# Variants of a minibinder against an HTH luxR-type domain-containing protein

The target is an HTH luxR-type domain-containing protein from Bacteroidota.

Target sequence: MVAPEIAIADSNTLSCMGLQSLLEEIIPMAVIRVFSSFEELMDDTPDMYAHYFVSAQIYFEHTAFFLPRKPKTIVLANGDNQPQLAGIPTLNIYQDEKTLIRNILQLHQFGHKGGHPHSSPHGHPHGATAHPCGNPHADSEHDLSPREIEVLVLITKGLINKEIADKLNISLTTVISHRKNITEKLGIKSVAGLTIYAVMHGYVEADRI

Starting binder sequence: MTLPEWIRLIIYSEPSFEEHERKGLALAARSSPRTRRLIRILIRVLRKVHEYEQRWRRAGRTSRYQ

All structures and binding effects here are computed predictions, with no experimental measurement behind them.

## Y12->F

The edit Y12->F, in binder helix 1, is computed to be unfavorable relative to the starting design. It removes the hydroxyl and keeps the aromatic ring. Neither binder is placed reliably on the target, so contacts cannot explain the difference. The starting design remains the template, the best design so far and the basis for the next variant.

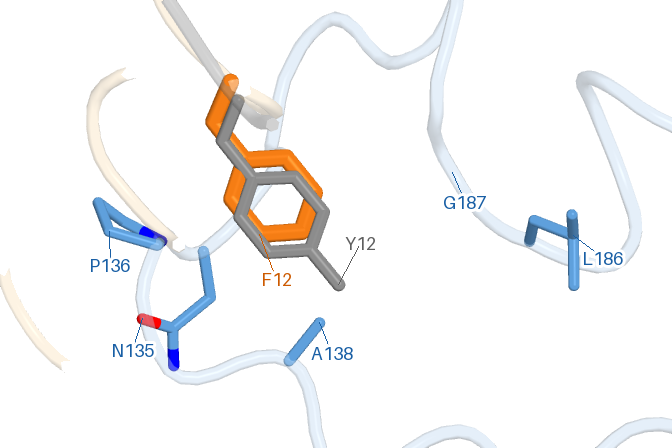
Y12->F near target N135, P136, L186 and G187, with the earlier binder overlaid on the new pose, the old side chain in gray, the new one in orange and target residues in blue. The close-ups each come from a single predicted structure, whose polar contacts are dashed; the text goes by what most predictions agree on, which may be fewer bonds.

## R8->D

Predicted affinity increases with R8->D in helix 1. The binder now takes up a defined position, in which D8 grazes target H108. Target K113 is also nearby, so a short acidic side chain may suit this patch better than a long, positively charged one, although so light a contact is only a partial explanation. This variant becomes the template.

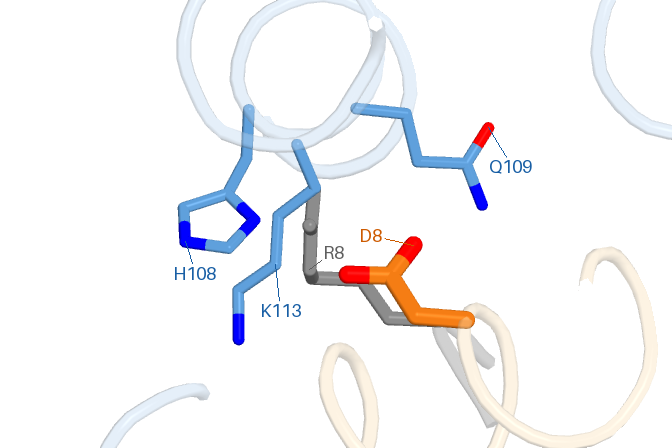
R8->D beside target H108, Q109 and K113, with the earlier binder overlaid on the new pose.

## Y12->D

Y12->D in helix 1 causes a large decrease in predicted affinity. In the template, binder Y12 rests against target G187 and I188; with aspartate, the binder can no longer be placed reliably. A small charged group is probably a poor substitute for a broad ring on this nonpolar surface. The template keeps Y12.

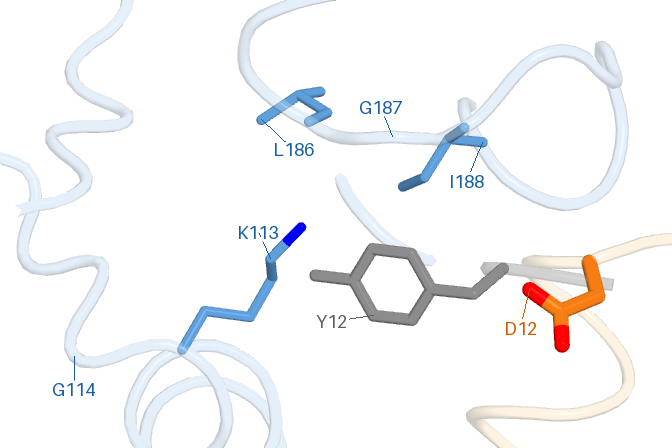
Y12->D with target K113, G114, L186, G187 and I188.

## P4->R

Near the start of helix 1, P4->R is computed to be unfavorable. Binder P4 nestles against target I26, L105 and H108, whereas arginine finds no lasting partner and the binder moves. Proline is well tolerated in the first turn of a helix, and its compact ring likely fits this largely hydrophobic patch better than a flexible, charged chain. The edit is dropped.

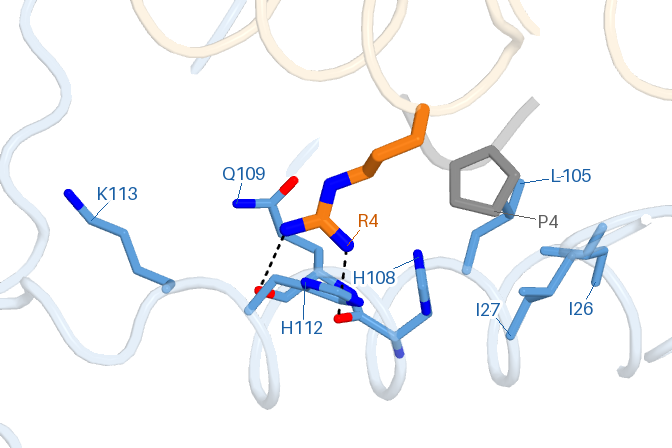
P4->R among target I26, I27, L105, H108 and Q109.

## R37->A

Predicted affinity is essentially unchanged by R37->A in helix 3. Neither the template's arginine nor the alanine holds a persistent contact with the target, which is consistent with the side chain contributing little in this background. R37 stays in the template.

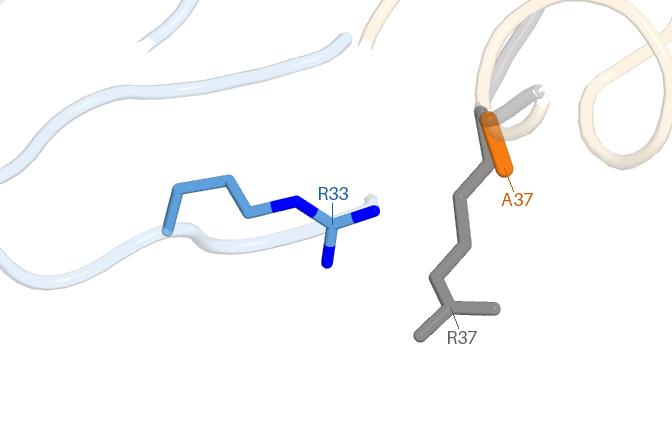
Binder R37->A and target R33, with the earlier binder superimposed on the new pose.

## T35->L

T35->L in helix 3 is computed to be favorable. Threonine only brushes target E25, while leucine settles against target E25, I26 and I101. The neighboring binder R34 also gains contacts with target L22 and E25. Leucine offers more nonpolar surface and favors a helix more than threonine does, so it plausibly fills the space by the two isoleucines and seats this end of helix 3. The template now carries D8 and L35.

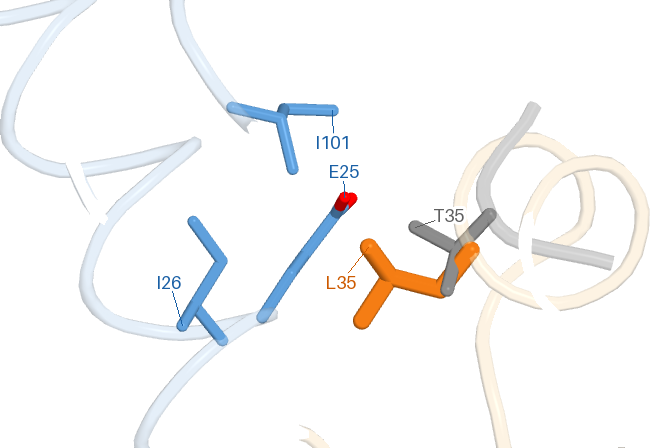
T35->L with target E25, I26 and I101.

## R64->A

In the binder's C-terminal loop, R64->A leaves predicted affinity about where it was. Arginine has no stable target contact, and alanine lightly skims target L159, I160, N161 and V191. Binder L42 also comes to lie against target M200. These added contacts bring no clear computed benefit, and the template is unchanged.

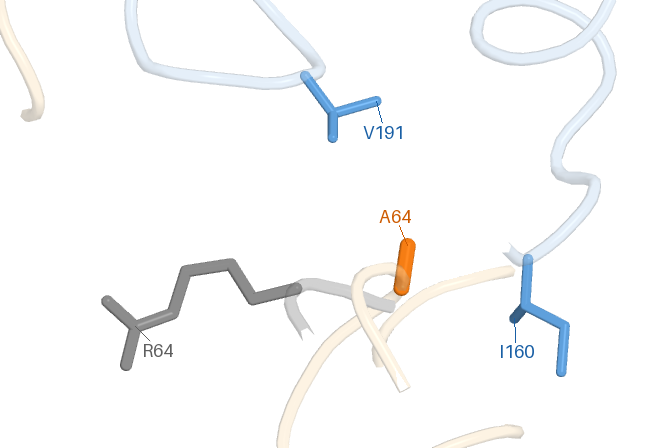
R64->A near target I160 and V191, with the earlier binder overlaid on the new pose.

## S32->D

Predicted affinity decreases sharply with S32->D, in the loop leading into helix 3. Binder S32 forms a hydrogen bond with target E25, and the aspartate variant has no well-defined binding position. Aspartate normally cannot donate that bond and would put one negative charge beside another, a likely reason for the loss. Serine is retained.

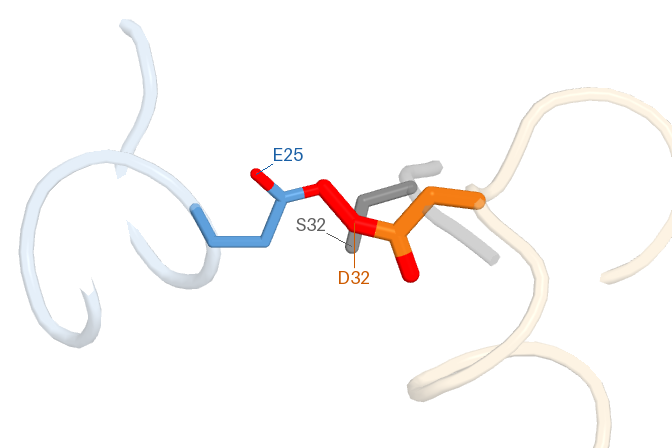
S32->D beside target E25.

## L38->F

With L38->F in helix 3, predicted affinity increases. Leucine makes only glancing contact with target I101 and L105, but phenylalanine lies against target K98, I101, R102, L105 and M200. The larger ring appears to fill a hollow lined by hydrophobic residues and the aliphatic stems of lysine and arginine. Elsewhere, binder K48 gains a hydrogen bond to the backbone of target I209, while binder R34 loses contact with target I101. F38 joins D8 and L35 in the template.

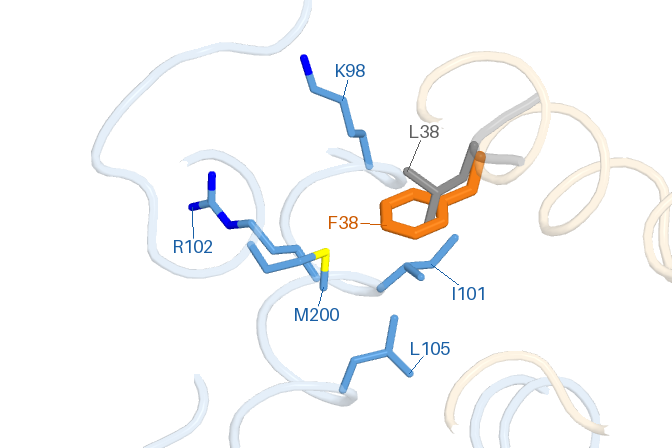
L38->F among target K98, I101, R102, L105 and M200.

## L3->I

L3->I in helix 1 is computed to be strongly unfavorable. Binder L3 leans on target L105, but isoleucine keeps no regular contact. The binder shifts, and its I7 also comes away from target L105. Leucine and isoleucine are the same size, which points to shape: branching next to the backbone may disturb how this helix meets the target. The template keeps L3.

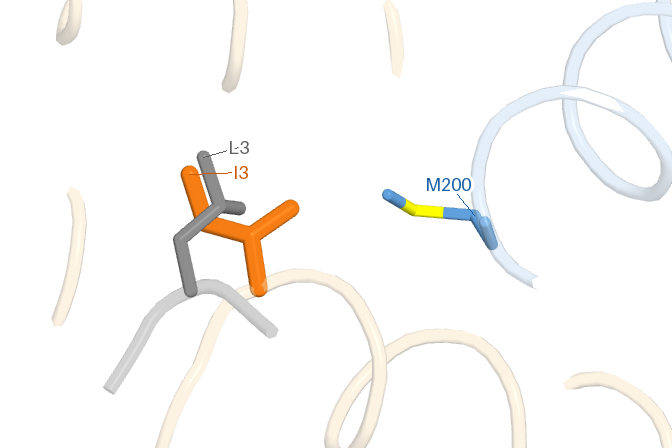
L3->I and target M200, with the earlier binder superimposed on the new pose.

## E53->M

A steep decrease in predicted affinity follows E53->M in helix 3. Binder E53 has only marginal contact with target V191, yet the methionine variant cannot be positioned with confidence. That contact does not explain so large an effect. The edit is not carried forward.

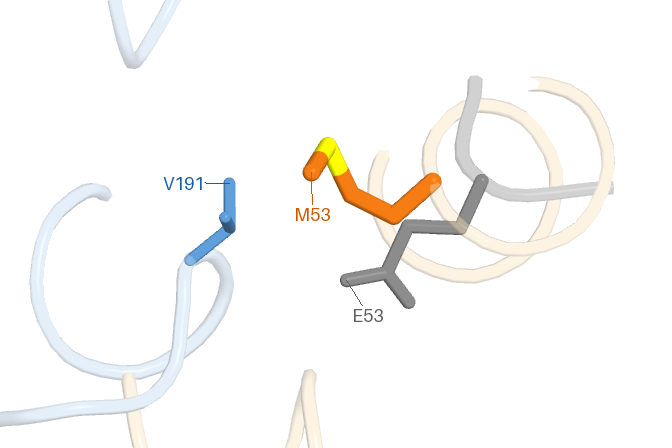
E53->M near target V191, with the variant overlaid on the template's pose.

## Y12->L

Y12->L in helix 1 is computed to be highly unfavorable. The tyrosine's contacts with target G187 and I188 disappear, leucine forms no lasting replacements, and the binder changes position. Hydrophobic character alone seems insufficient here; the reach and flat face of tyrosine may matter. Y12 stays.

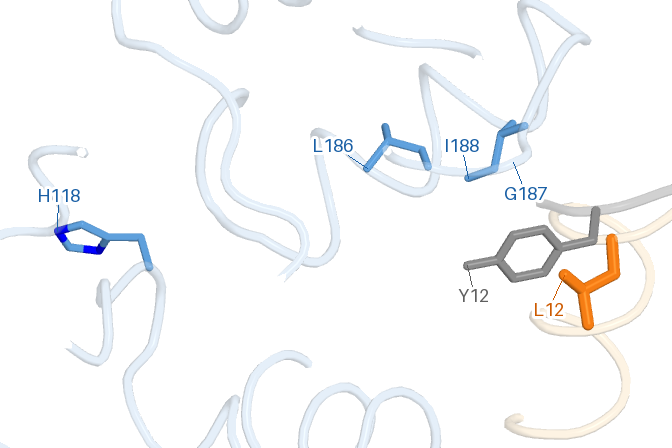
Y12->L with target H118, L186, G187 and I188.

## Y52->F

Y52->F in helix 3 is computed to be roughly neutral. Both rings sit against target G158, where the lack of a side chain allows a close approach to the backbone. The ring seems to supply the useful contact in this background, with little added by the hydroxyl. The template retains tyrosine.

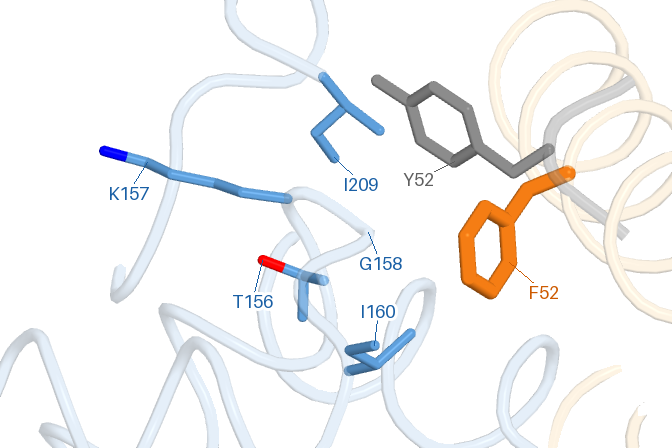
Y52->F near target T156, K157, G158, I160 and I209.

## Y12->I + Q66->F

Predicted affinity decreases for Y12->I + Q66->F, which alters helix 1 and the C-terminal residue together. Binder I12 loses the contacts tyrosine makes with target G187 and I188. At the terminus, a backbone hydrogen bond from binder Q66 to target N161 gives way to nonpolar contact between F66 and target V191. Binder P4 also gains contact with target Q109.

A cost at position 12 would agree with the other substitutions there, but neither edit is tested alone, so their effects cannot be separated. Both are dropped.

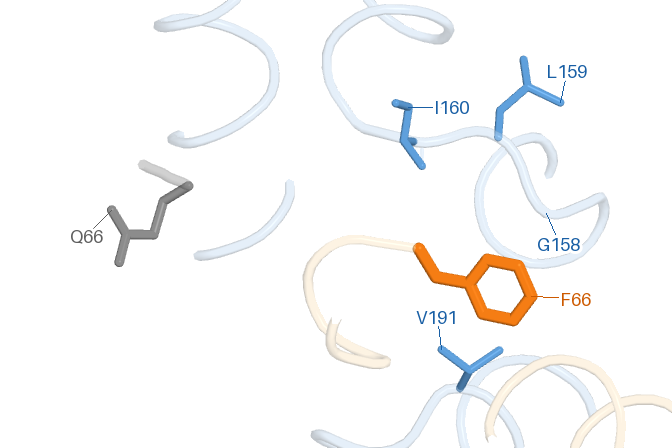
Q66->F near target G158, L159, I160 and V191, with the earlier binder overlaid on the new pose.

## L3->M

L3->M in helix 1 greatly decreases predicted affinity. Methionine does not maintain leucine's contact with target L105, the binder is displaced, and binder R34 no longer rests against target E25. Since both an unbranched chain and the beta-branched isoleucine fare badly, the site probably depends on leucine's particular shape. The template is unchanged.

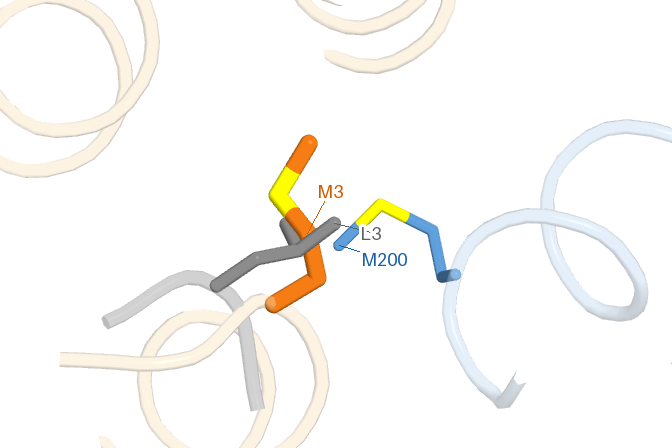
L3->M and target M200, with the earlier binder superimposed on the new pose.

## T2->I

In the N-terminal loop, T2->I is computed to be very unfavorable. Binder T2 lies against target P28, while the isoleucine variant has no dependable placement. Isoleucine may be too bulky for the space. A threonine just before a helix can also cap it through its hydroxyl, so losing that support is another possibility, though the contacts do not establish it. T2 is kept.

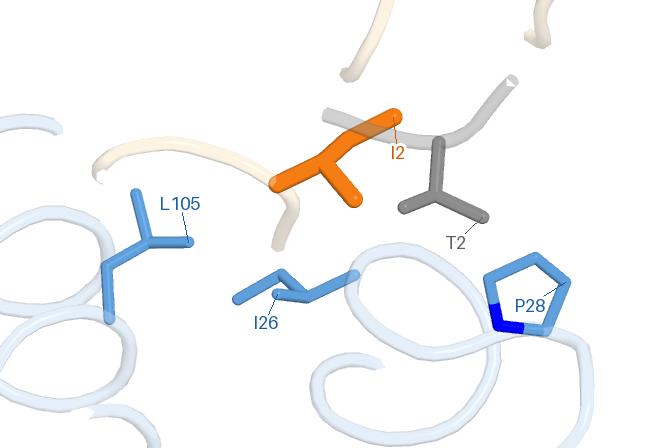
T2->I near target I26, P28 and L105, with the variant overlaid on the template's pose.

## I41->M + R64->A

The pair I41->M + R64->A, in helix 3 and the C-terminal loop, is computed to be favorable. Binder M41 preserves isoleucine's contact with target K98 and also reaches target A206. Where binder R64 has no consistent partner, the backbone of A64 forms a hydrogen bond with target R179. Binder Y52 gains a hydrogen bond to the backbone of target K157.

The longer methionine may bridge two parts of the target surface, and removing a positive charge may ease the tail's approach to target R179. R64->A alone is about neutral on an earlier template, but I41->M is never isolated, so the gain belongs to the pair. Both edits enter the template.

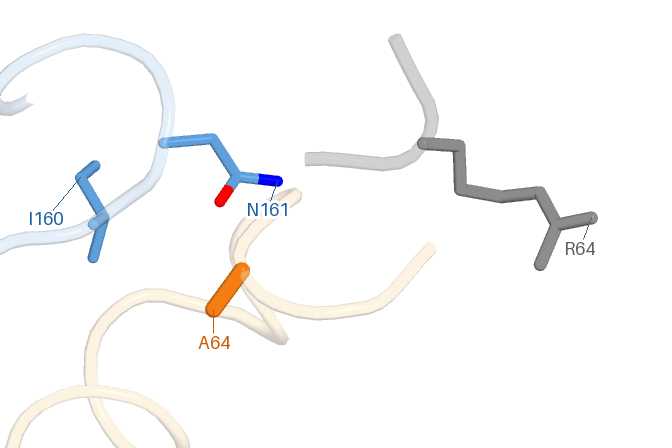
R64->A near target I160 and N161, with the earlier binder overlaid on the new pose.

## L35->F

Predicted affinity decreases substantially with L35->F in helix 3. Binder L35 fits against target E25, I26 and I101, whereas phenylalanine leaves the binder without a reliable position. Together with the result for threonine, this suggests a site of limited size, which leucine fills and a rigid aromatic ring overcrowds. The template keeps L35.

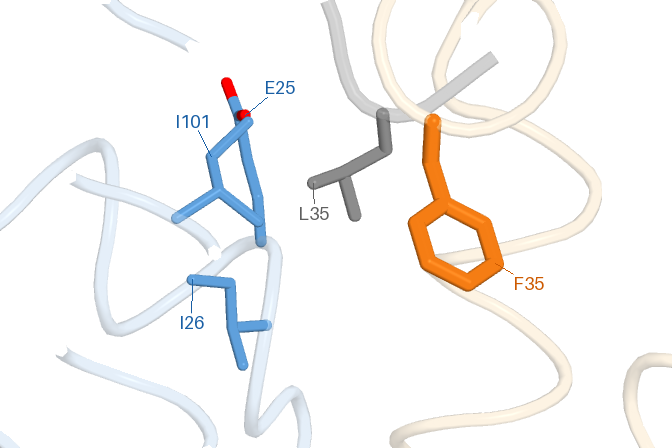
L35->F with target E25, I26 and I101, the variant overlaid on the template's pose.

## R8->D + T35->L + L38->F + I41->M + R64->A

The best design overall combines these five edits. Its predicted affinity is far higher than that of the starting design, and its interface is modelled with confidence.

Final binder sequence: MTLPEWIDLIIYSEPSFEEHERKGLALAARSSPRLRRFIRMLIRVLRKVHEYEQRWRRAGRTSAYQ

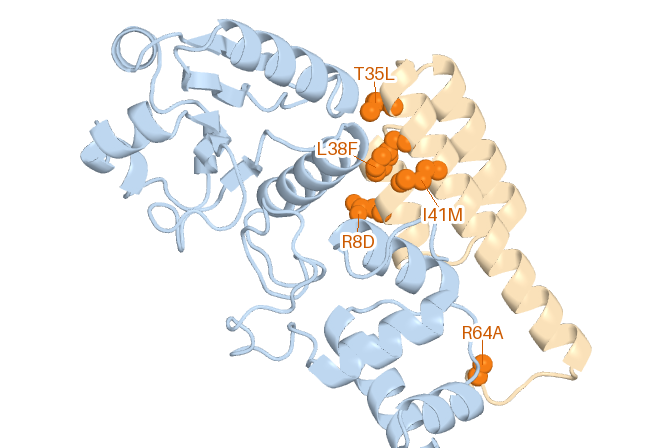
The whole final complex, with the target in pale blue, the binder in pale orange and the side chains that differ from the start as orange spheres.

## What this target wants from a binder

The predictions favor closely fitted nonpolar side chains on binder helices 1 and 3, centered on target I26, I101, L105 and M200. Size preferences are local: binder position 35 does best with leucine, while position 38, a turn away, benefits from phenylalanine. Methionine at 41 is favored together with alanine at 64. Farther along helix 3, binder V45, L46 and V49 cover the surface around target A192, I196 and A206, and binder W56 meets target I160 and V191, although these positions are not varied. At binder position 52, either tyrosine or phenylalanine is tolerated in the background tested.

Toward the binder's N terminus, the predictions favor T2 against target P28, L3 and P4 against target L105, and Y12 against target I188. Binder I7, I10 and I11 extend this nonpolar face across target M200, I196 and I188.

Around this core, the models favor complementary polar groups. In the final complex, binder D8 forms a hydrogen bond with target Q109, and target E25 takes a hydrogen bond from binder S32 and a salt bridge from binder R34. Binder R37 pairs with target E97, though it is dispensable in an earlier template.

The predictions argue against arginine at binder position 4 or 8, aspartate at 32, phenylalanine at 35, isoleucine at 2, and every tested replacement of L3 or Y12, even conservative ones. They also favor keeping binder E53 over methionine, for reasons its contacts do not reveal.